The binder covered a mostly helical face of an Smr domain-containing protein from a Clostridiales bacterium, where exposed aromatic and aliphatic side chains lay among charged ones, next to a strand.

Target sequence: MRVVNIKKDNPNADYALFLIDEEIRYSKATGNRVILIIHGYGSHGQGGVIKNEVKKYLTKLKKANVIEDYVFGENWGNLNPTKNLIESIDPETILSQNLSQINSGVSVILI

The starting design, a helical minibinder of 80 residues: MDEVERRFYEILQEVREPPSEVPEGDLSAFISRYKALRAELDAARAAGDRERMREVLEELEEAKADYLEAVERSRRERSQ

Structure prediction before any mutation:
């Protein structure tokens, strides 16, 4: 599992999407199947705009077959079959503090 | 993974680890340069031109050094 914290240098949406693109490129080149995106959530500022743009972008990437699937952190529950698949592919996700409970400030990419 | 490709990614991560106060304009300029050099690297790789790939990486190393120097200069000015 690789972790991309897009909040840490106060990005705009274009920069956030660029960071996601570079991480996908690196993950494909290194055989990494799971990316954890830390984008934040929207009740208190720029995190809301970035969160919405990231979520829209992940939907687009799946439709374009750039990624296999994704799970928004608010949907990271035991009844989600994509979560169960991701955990079987990369068990490090089970130990992640960012995924220890439902967290709308993160999203997970399956490559 | 190709050594040049790995170094491109590493440089991006190293630029993202500067002190908490980074001038927005300097980071934006670096990212624009990175995107342009990424396109040149992709073209050189597709052509099998390893010499050009190394030249592109050297340009990115220079851009990183220029960026980090600008960040350090800005920090010194604020400390005075």
């Amino acid at each position: 599992m690789r972790v991309v914290n897009i909040k840490k240098d106060n990005p705009n949406a274009d920069y956030a999407l660029f960071l996601i693109d570079e991480e996908i490129r690196y993950s494909k080149a290194t055989g990494n199947r799971v990316i954890l995106i830390i984008h934040g959530y929207g009740s208190h500022g720029q995190g809301g705009v970035i969160k919405n743009e990231v979520k829209k972008y992940l939907t687009k990437l799946k439709k374009a077959n750039v990624i296999e699937d994704y799970v928004f952190g608010e949907n990271w529950g035991n009844l989600n079959p994509t979560k169960n698949l991701i955990e079987s592919i990369d068990p490090e996700t089970i130990l992640s503090q960012n995924l220890s409970q439902i967290n709308s400030g993160v999203s997970v990419i399956l490559i | 993974m190709d050594e040049v490709e790995r170094r491109f990614y590493e440089i991006l991560q190293e630029v993202r680890e500067p002190p908490s106060e980074v001038p927005e304009g300097d980071l934006s300029a670096f990212i624009s340069r990175y995107k342009a050099l990424r396109a040149e690297l992709d073209a050189a790789r597709a052509a099998g031109d390893r010499e050009r790939m190394r030249e592109v990486l050297e340009e990115l190393e220079e851009a990183k050094a220029d960026y980090l120097e600008a960040v350090e200069r800005s920090r010194r000015e604020r400390s005075q």

All structures and effects on binding described here came from a structure prediction model, and none was measured at the bench.

At the start, the binder's first helix laid Met1 and Tyr9 against target Tyr26, set Leu12 on target Phe18 and Glu22, and reached target Asp9 with Arg16. Its second helix gathered Ile31, Tyr34 and Lys35 around target Phe18, while Arg38 and Asp42 paired with target Glu22 and Arg25, respectively. Each design was made from the running best and compared with it.

L12V, in the first helix, was predicted to be deleterious. Valine still touched target Phe18 and Glu22, but packing was lost between binder Tyr9 and target Glu23, and between binder Lys35 and Phe18. The shorter, beta-branched side chain may have changed how the helices sat, and leucine stayed.

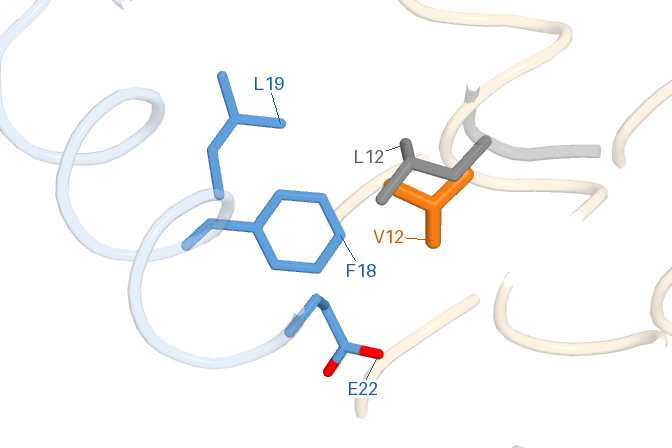
L12V beside target Phe18, Leu19 and Glu22, with the old side chain gray, the new one orange and target residues blue. Here and below, any dashes link polar atoms that lie close in one sampled model; the text counts only contacts that most of the models share.

K64H, in the third helix, was predicted to be neutral and was not kept. Neither lysine nor histidine made a lasting contact with the target.

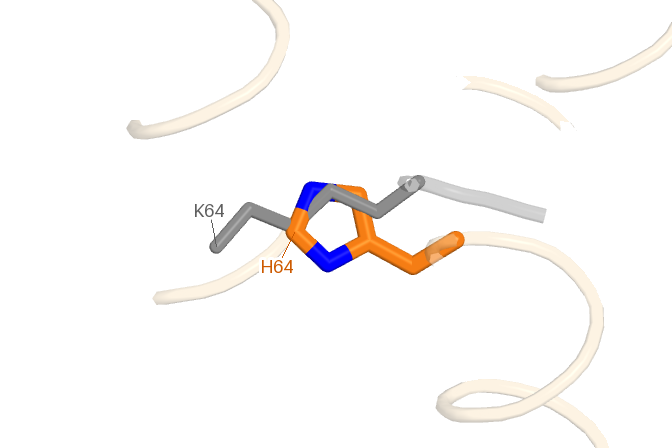
K64H, with no target residue near enough to draw.

E17Y, in the first helix, was predicted to be deleterious and was dropped. Glutamate had grazed target Lys8, and tyrosine only brushed target Asp9. Binder Pro19 gained contacts with target Asp9 and Asn10, and binder Leu27 with target Pro11, so the contacts did not explain the setback.

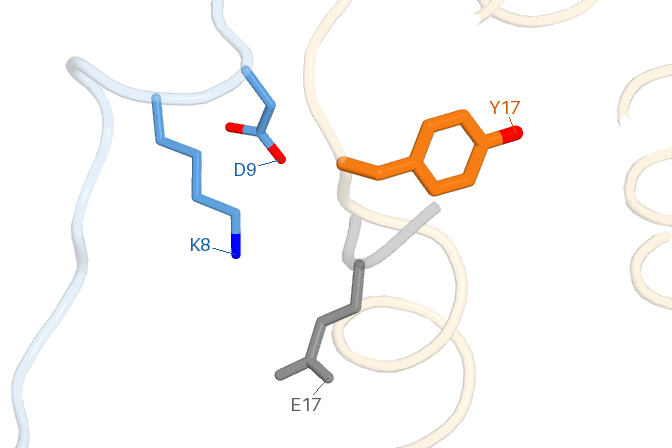
E17Y near target Lys8 and Asp9, with the old binder laid onto the new pose.

I31V, in the second helix, was predicted to be beneficial. Like isoleucine, valine rested on target Tyr15 and Phe18, and binder Arg45 was no longer close to the like charge of target Arg25. Being one carbon smaller may have let it settle more comfortably against the two rings. This design became the running best.

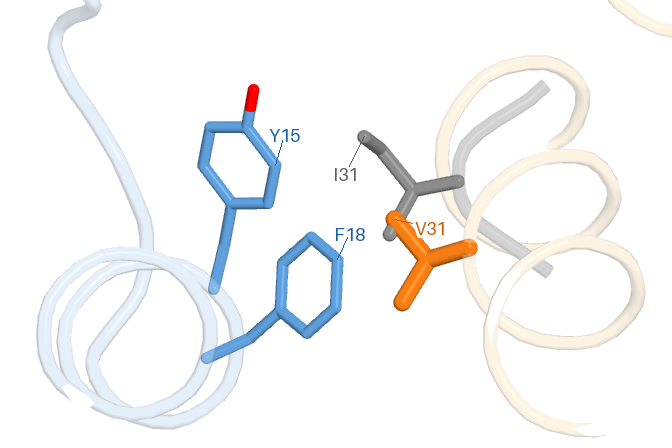
I31V against target Tyr15 and Phe18.

D42H, further along that helix, was predicted to be strongly deleterious. Aspartate had formed a salt bridge with target Arg25, whereas the histidine design could not be placed reliably on the target. A mostly uncharged ring was probably a poor replacement for the carboxylate, and Asp42 remained.

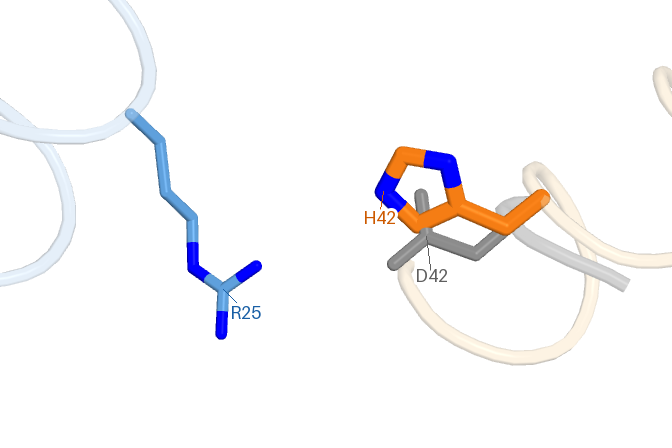
D42H with target Arg25.

K35L, also in the second helix, was predicted to be strongly deleterious. Lysine had lain against target Phe18, and leucine reached target Tyr15 as well. Elsewhere, binder Tyr9 gained packing with target Glu22, but binder Met1, Tyr9 and Leu12 lost it with target Thr30, Arg2 and Leu19, respectively. The extra hydrophobic contact may have come at the expense of the first helix's fit. Lysine was retained.

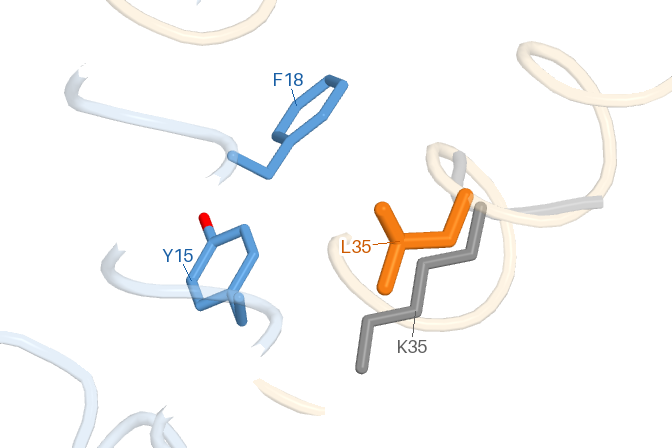
K35L beside target Tyr15 and Phe18, with the old binder laid onto the new pose.

The third-helix substitution E69R was predicted to be neutral. Neither side chain engaged the target, and although binder Arg16 gained a hydrogen bond to target Tyr15, the charge reversal was not carried forward.

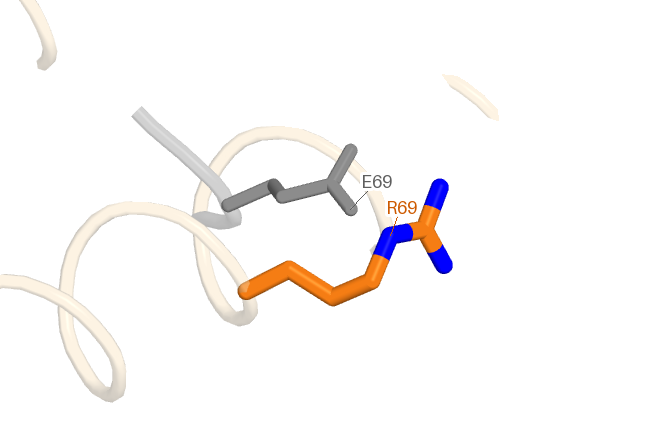
E69R, with no target residue within drawing range.

Y34H, in the second helix, was predicted to be strongly deleterious. Tyrosine had pressed against target Phe18 and Glu22 while hydrogen bonding to the latter, and with histidine no dependable binding arrangement emerged. The smaller ring likely could not supply both the packing and the reach of the hydroxyl, so Tyr34 stayed.

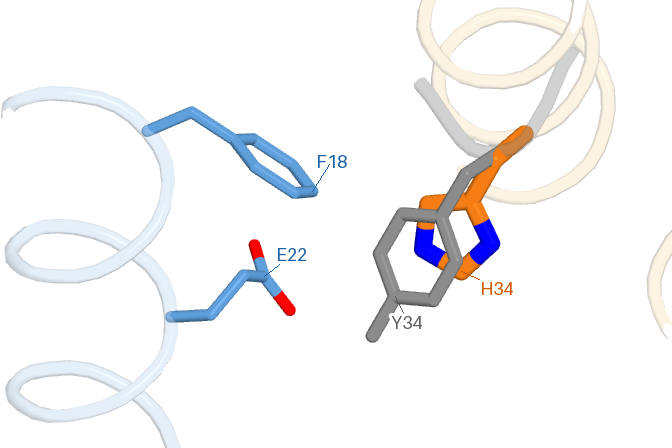
Y34H near target Phe18 and Glu22, with the variant laid onto the earlier design's pose.

In the first helix, R16V was predicted to be deleterious. Arginine had made a hydrogen bond to the backbone of target Asn5, a salt bridge with target Asp9 and a contact with target Leu19. Valine kept the Leu19 contact and made a backbone hydrogen bond to target Lys8, while binder Leu12 lost touch with Leu19. Giving up arginine's polar interactions probably outweighed the new bond, and the design was set aside.

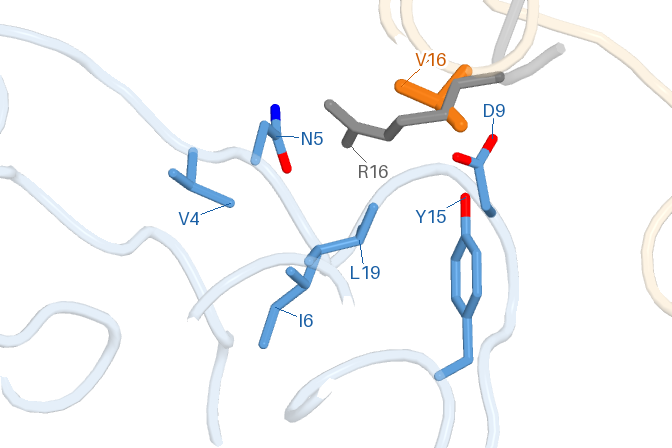
R16V among target Val4, Asn5, Ile6, Asp9, Tyr15 and Leu19.

E24R, early in the second helix, was predicted to be neutral and was not adopted. In the running best, glutamate had hydrogen bonded to target Asn12, while arginine merely skimmed target Asp9. Binder Arg16 gained a hydrogen bond to target Tyr15, perhaps offsetting the contacts that binder Leu12 and Leu27 lost with target Leu19 and Tyr15.

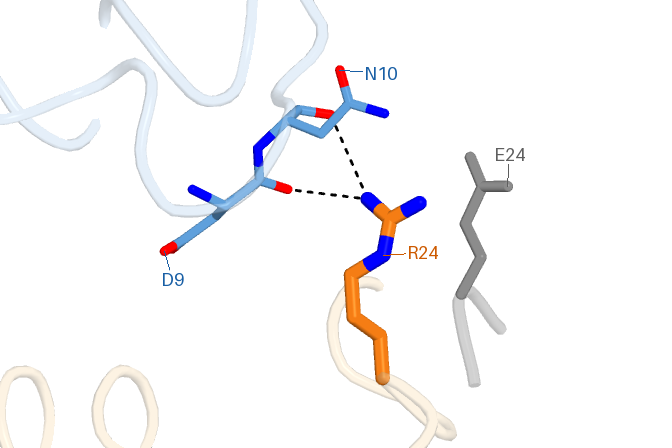
E24R near target Asp9 and Asn10, with the old binder laid onto the new pose.

At the same position, E24A was predicted to be neutral. Alanine gave up the bond to target Asn12 and made no stable contact, while binder Arg16 again bonded to target Tyr15. Together, the two designs suggested that the Asn12 bond was dispensable, though Glu24 stayed in place.

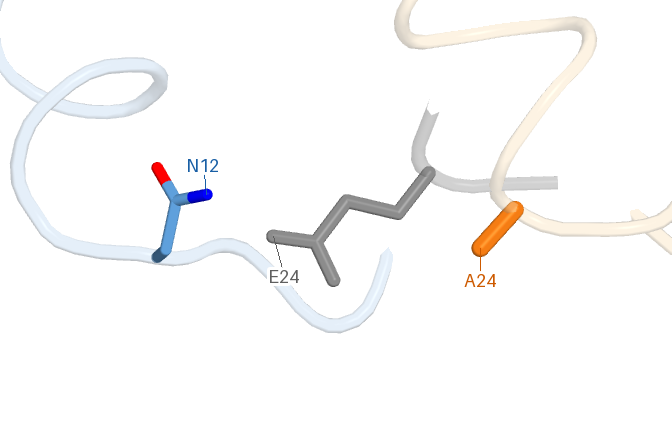
E24A with target Asn12.

The first-helix substitution R16Y was predicted to be strongly deleterious. Where arginine had linked target Asn5, Asp9 and Leu19, tyrosine left the binder's placement uncertain. As with valine, the loss of a long, positive hydrogen bond donor was a likely cause, and a rigid ring may have been harder still to accommodate. Arg16 was kept.

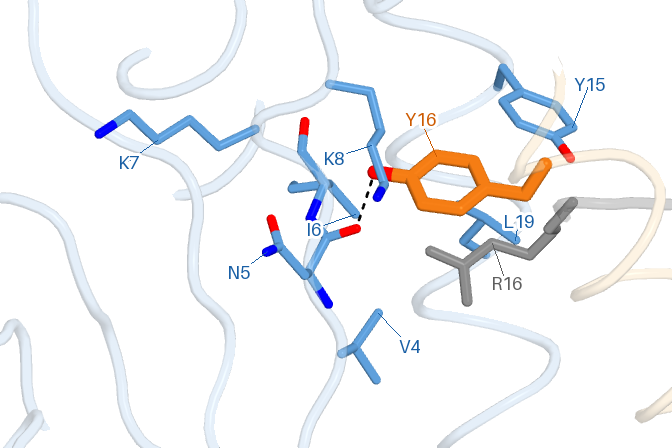
R16Y among target Val4 through Lys8, Tyr15 and Leu19.

V31M, in the second helix, was predicted to be deleterious. Methionine still met target Tyr15 and Phe18, and binder Arg16 gained a contact with target Lys8, but binder Met1, Leu12 and Leu27 came away from target Thr30, Phe18 and Tyr15, respectively. Since isoleucine had also fared less well than valine, this spot seemed to suit a compact side chain, and Val31 remained.

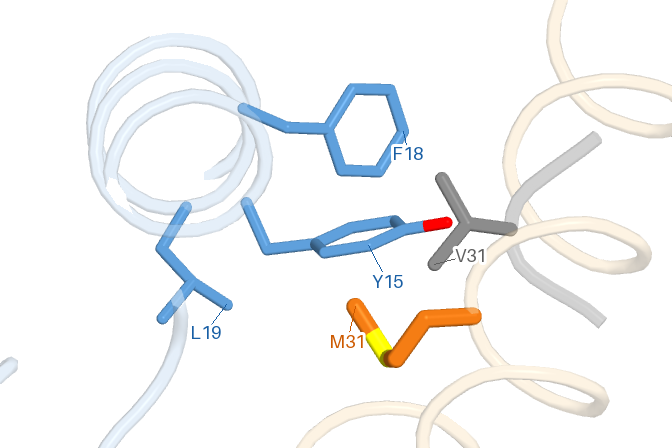
V31M beside target Tyr15, Phe18 and Leu19.

P19A, at the end of the first helix, was predicted to be beneficial. Proline had made no persistent contact, whereas alanine touched target Asp9 and formed a hydrogen bond from its own backbone to that of target Lys8. Replacing proline frees an amide and loosens the chain's geometry, either of which could have allowed this pairing. Target Arg25 also gained a salt bridge with binder Glu5, although the like-charged binder Arg45 drew near it again. Ala19 joined Val31 in the running best.

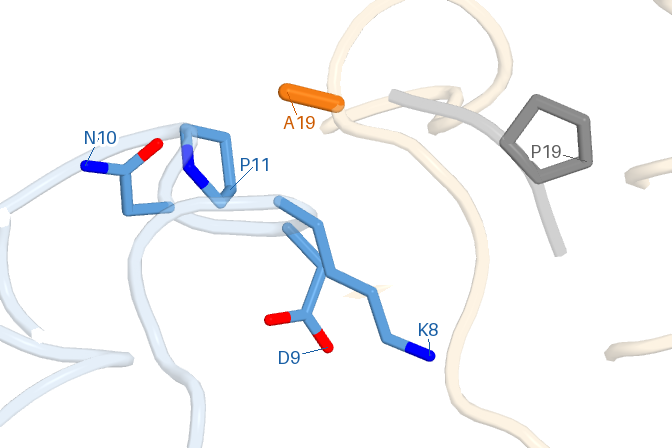
P19A near target Lys8, Asp9, Asn10 and Pro11, with the old binder laid onto the new pose.

In the second helix, R38V was predicted to be strongly deleterious. Valine preserved packing against target Arg25 and removed a positive charge beside it, but lost the salt bridge with target Glu22. Binder Tyr34 also lost its hydrogen bond to Glu22, and binder Glu5 its bridge to Arg25. Arginine apparently supported a polar network worth more than any repulsion it brought, and it stayed.

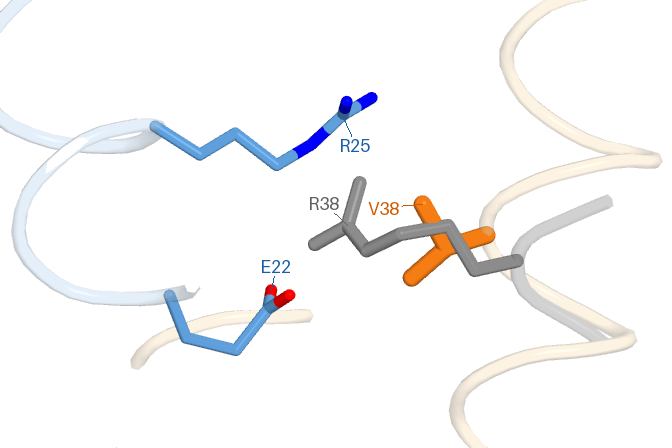
R38V with target Glu22 and Arg25.

S79A, near the end of the third helix, was predicted to be neutral. Neither residue held a contact with the target, and serine was retained.

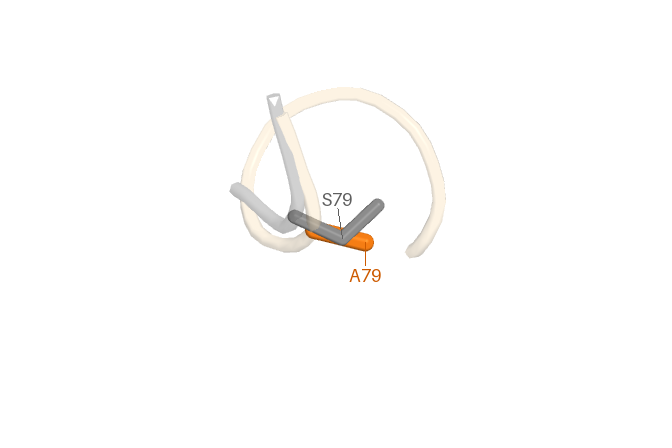
S79A, with no target residue close enough to show.

P18W, in the first helix, was predicted to be beneficial and was carried forward. Proline had only grazed target Lys8 and Asp9, and tryptophan had no consistent partner on the target, so direct contacts did not account for the gain. Removing a proline next to binder Ala19 may have eased the local backbone, but that remained untested.

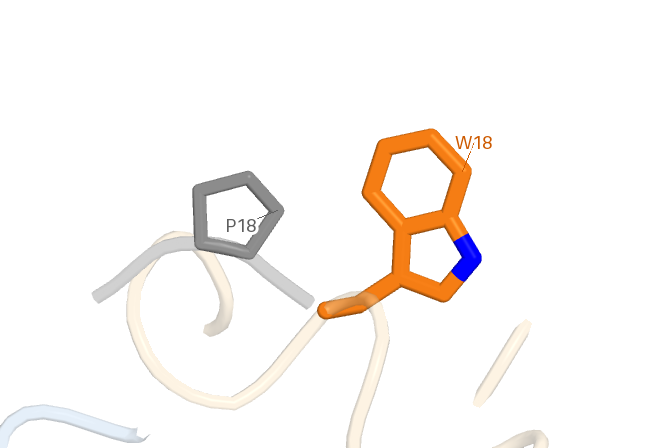
P18W, with the old binder laid onto the new pose and no target residue near enough to draw.

The best design overall combined I31V, P19A and P18W. Together they were predicted to be strongly beneficial relative to the start, and the interface was modelled with confidence.

Final sequence: MDEVERRFYEILQEVREWASEVPEGDLSAFVSRYKALRAELDAARAAGDRERMREVLEELEEAKADYLEAVERSRRERSQ

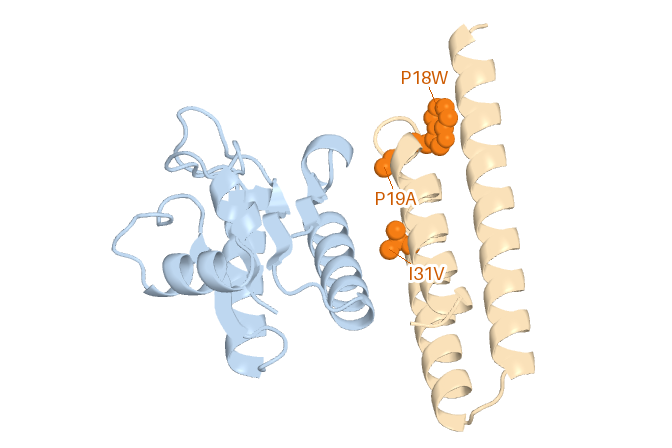
The final complex, with the target pale blue, the binder pale orange and the side chains that differ from the start as orange spheres.

The predictions favored a binder that covered target Tyr15, Phe18 and Leu19 with closely sized side chains: leucine at binder position 12, a compact valine at 31, lysine rather than leucine at 35, and a tyrosine at 34 that also bonded to target Glu22. Around this patch they favored complementary charges, with binder Arg16 reaching target Asp9 and the Asn5 backbone, binder Arg38 paired with target Glu22, and binder Asp42 with target Arg25. Binder Met1 and Tyr9 covered the area around target Tyr26 but were never varied. Near target Lys8 and Asp9, tryptophan and alanine were preferred to prolines at binder positions 18 and 19, while the substitutions at 24 and in the third helix made little difference. The predictions argued against replacing the salt-bridging residues at 16, 38 and 42 with uncharged ones, shortening the side chains at 12 or 34, enlarging the one at 31, or placing tyrosine at 17.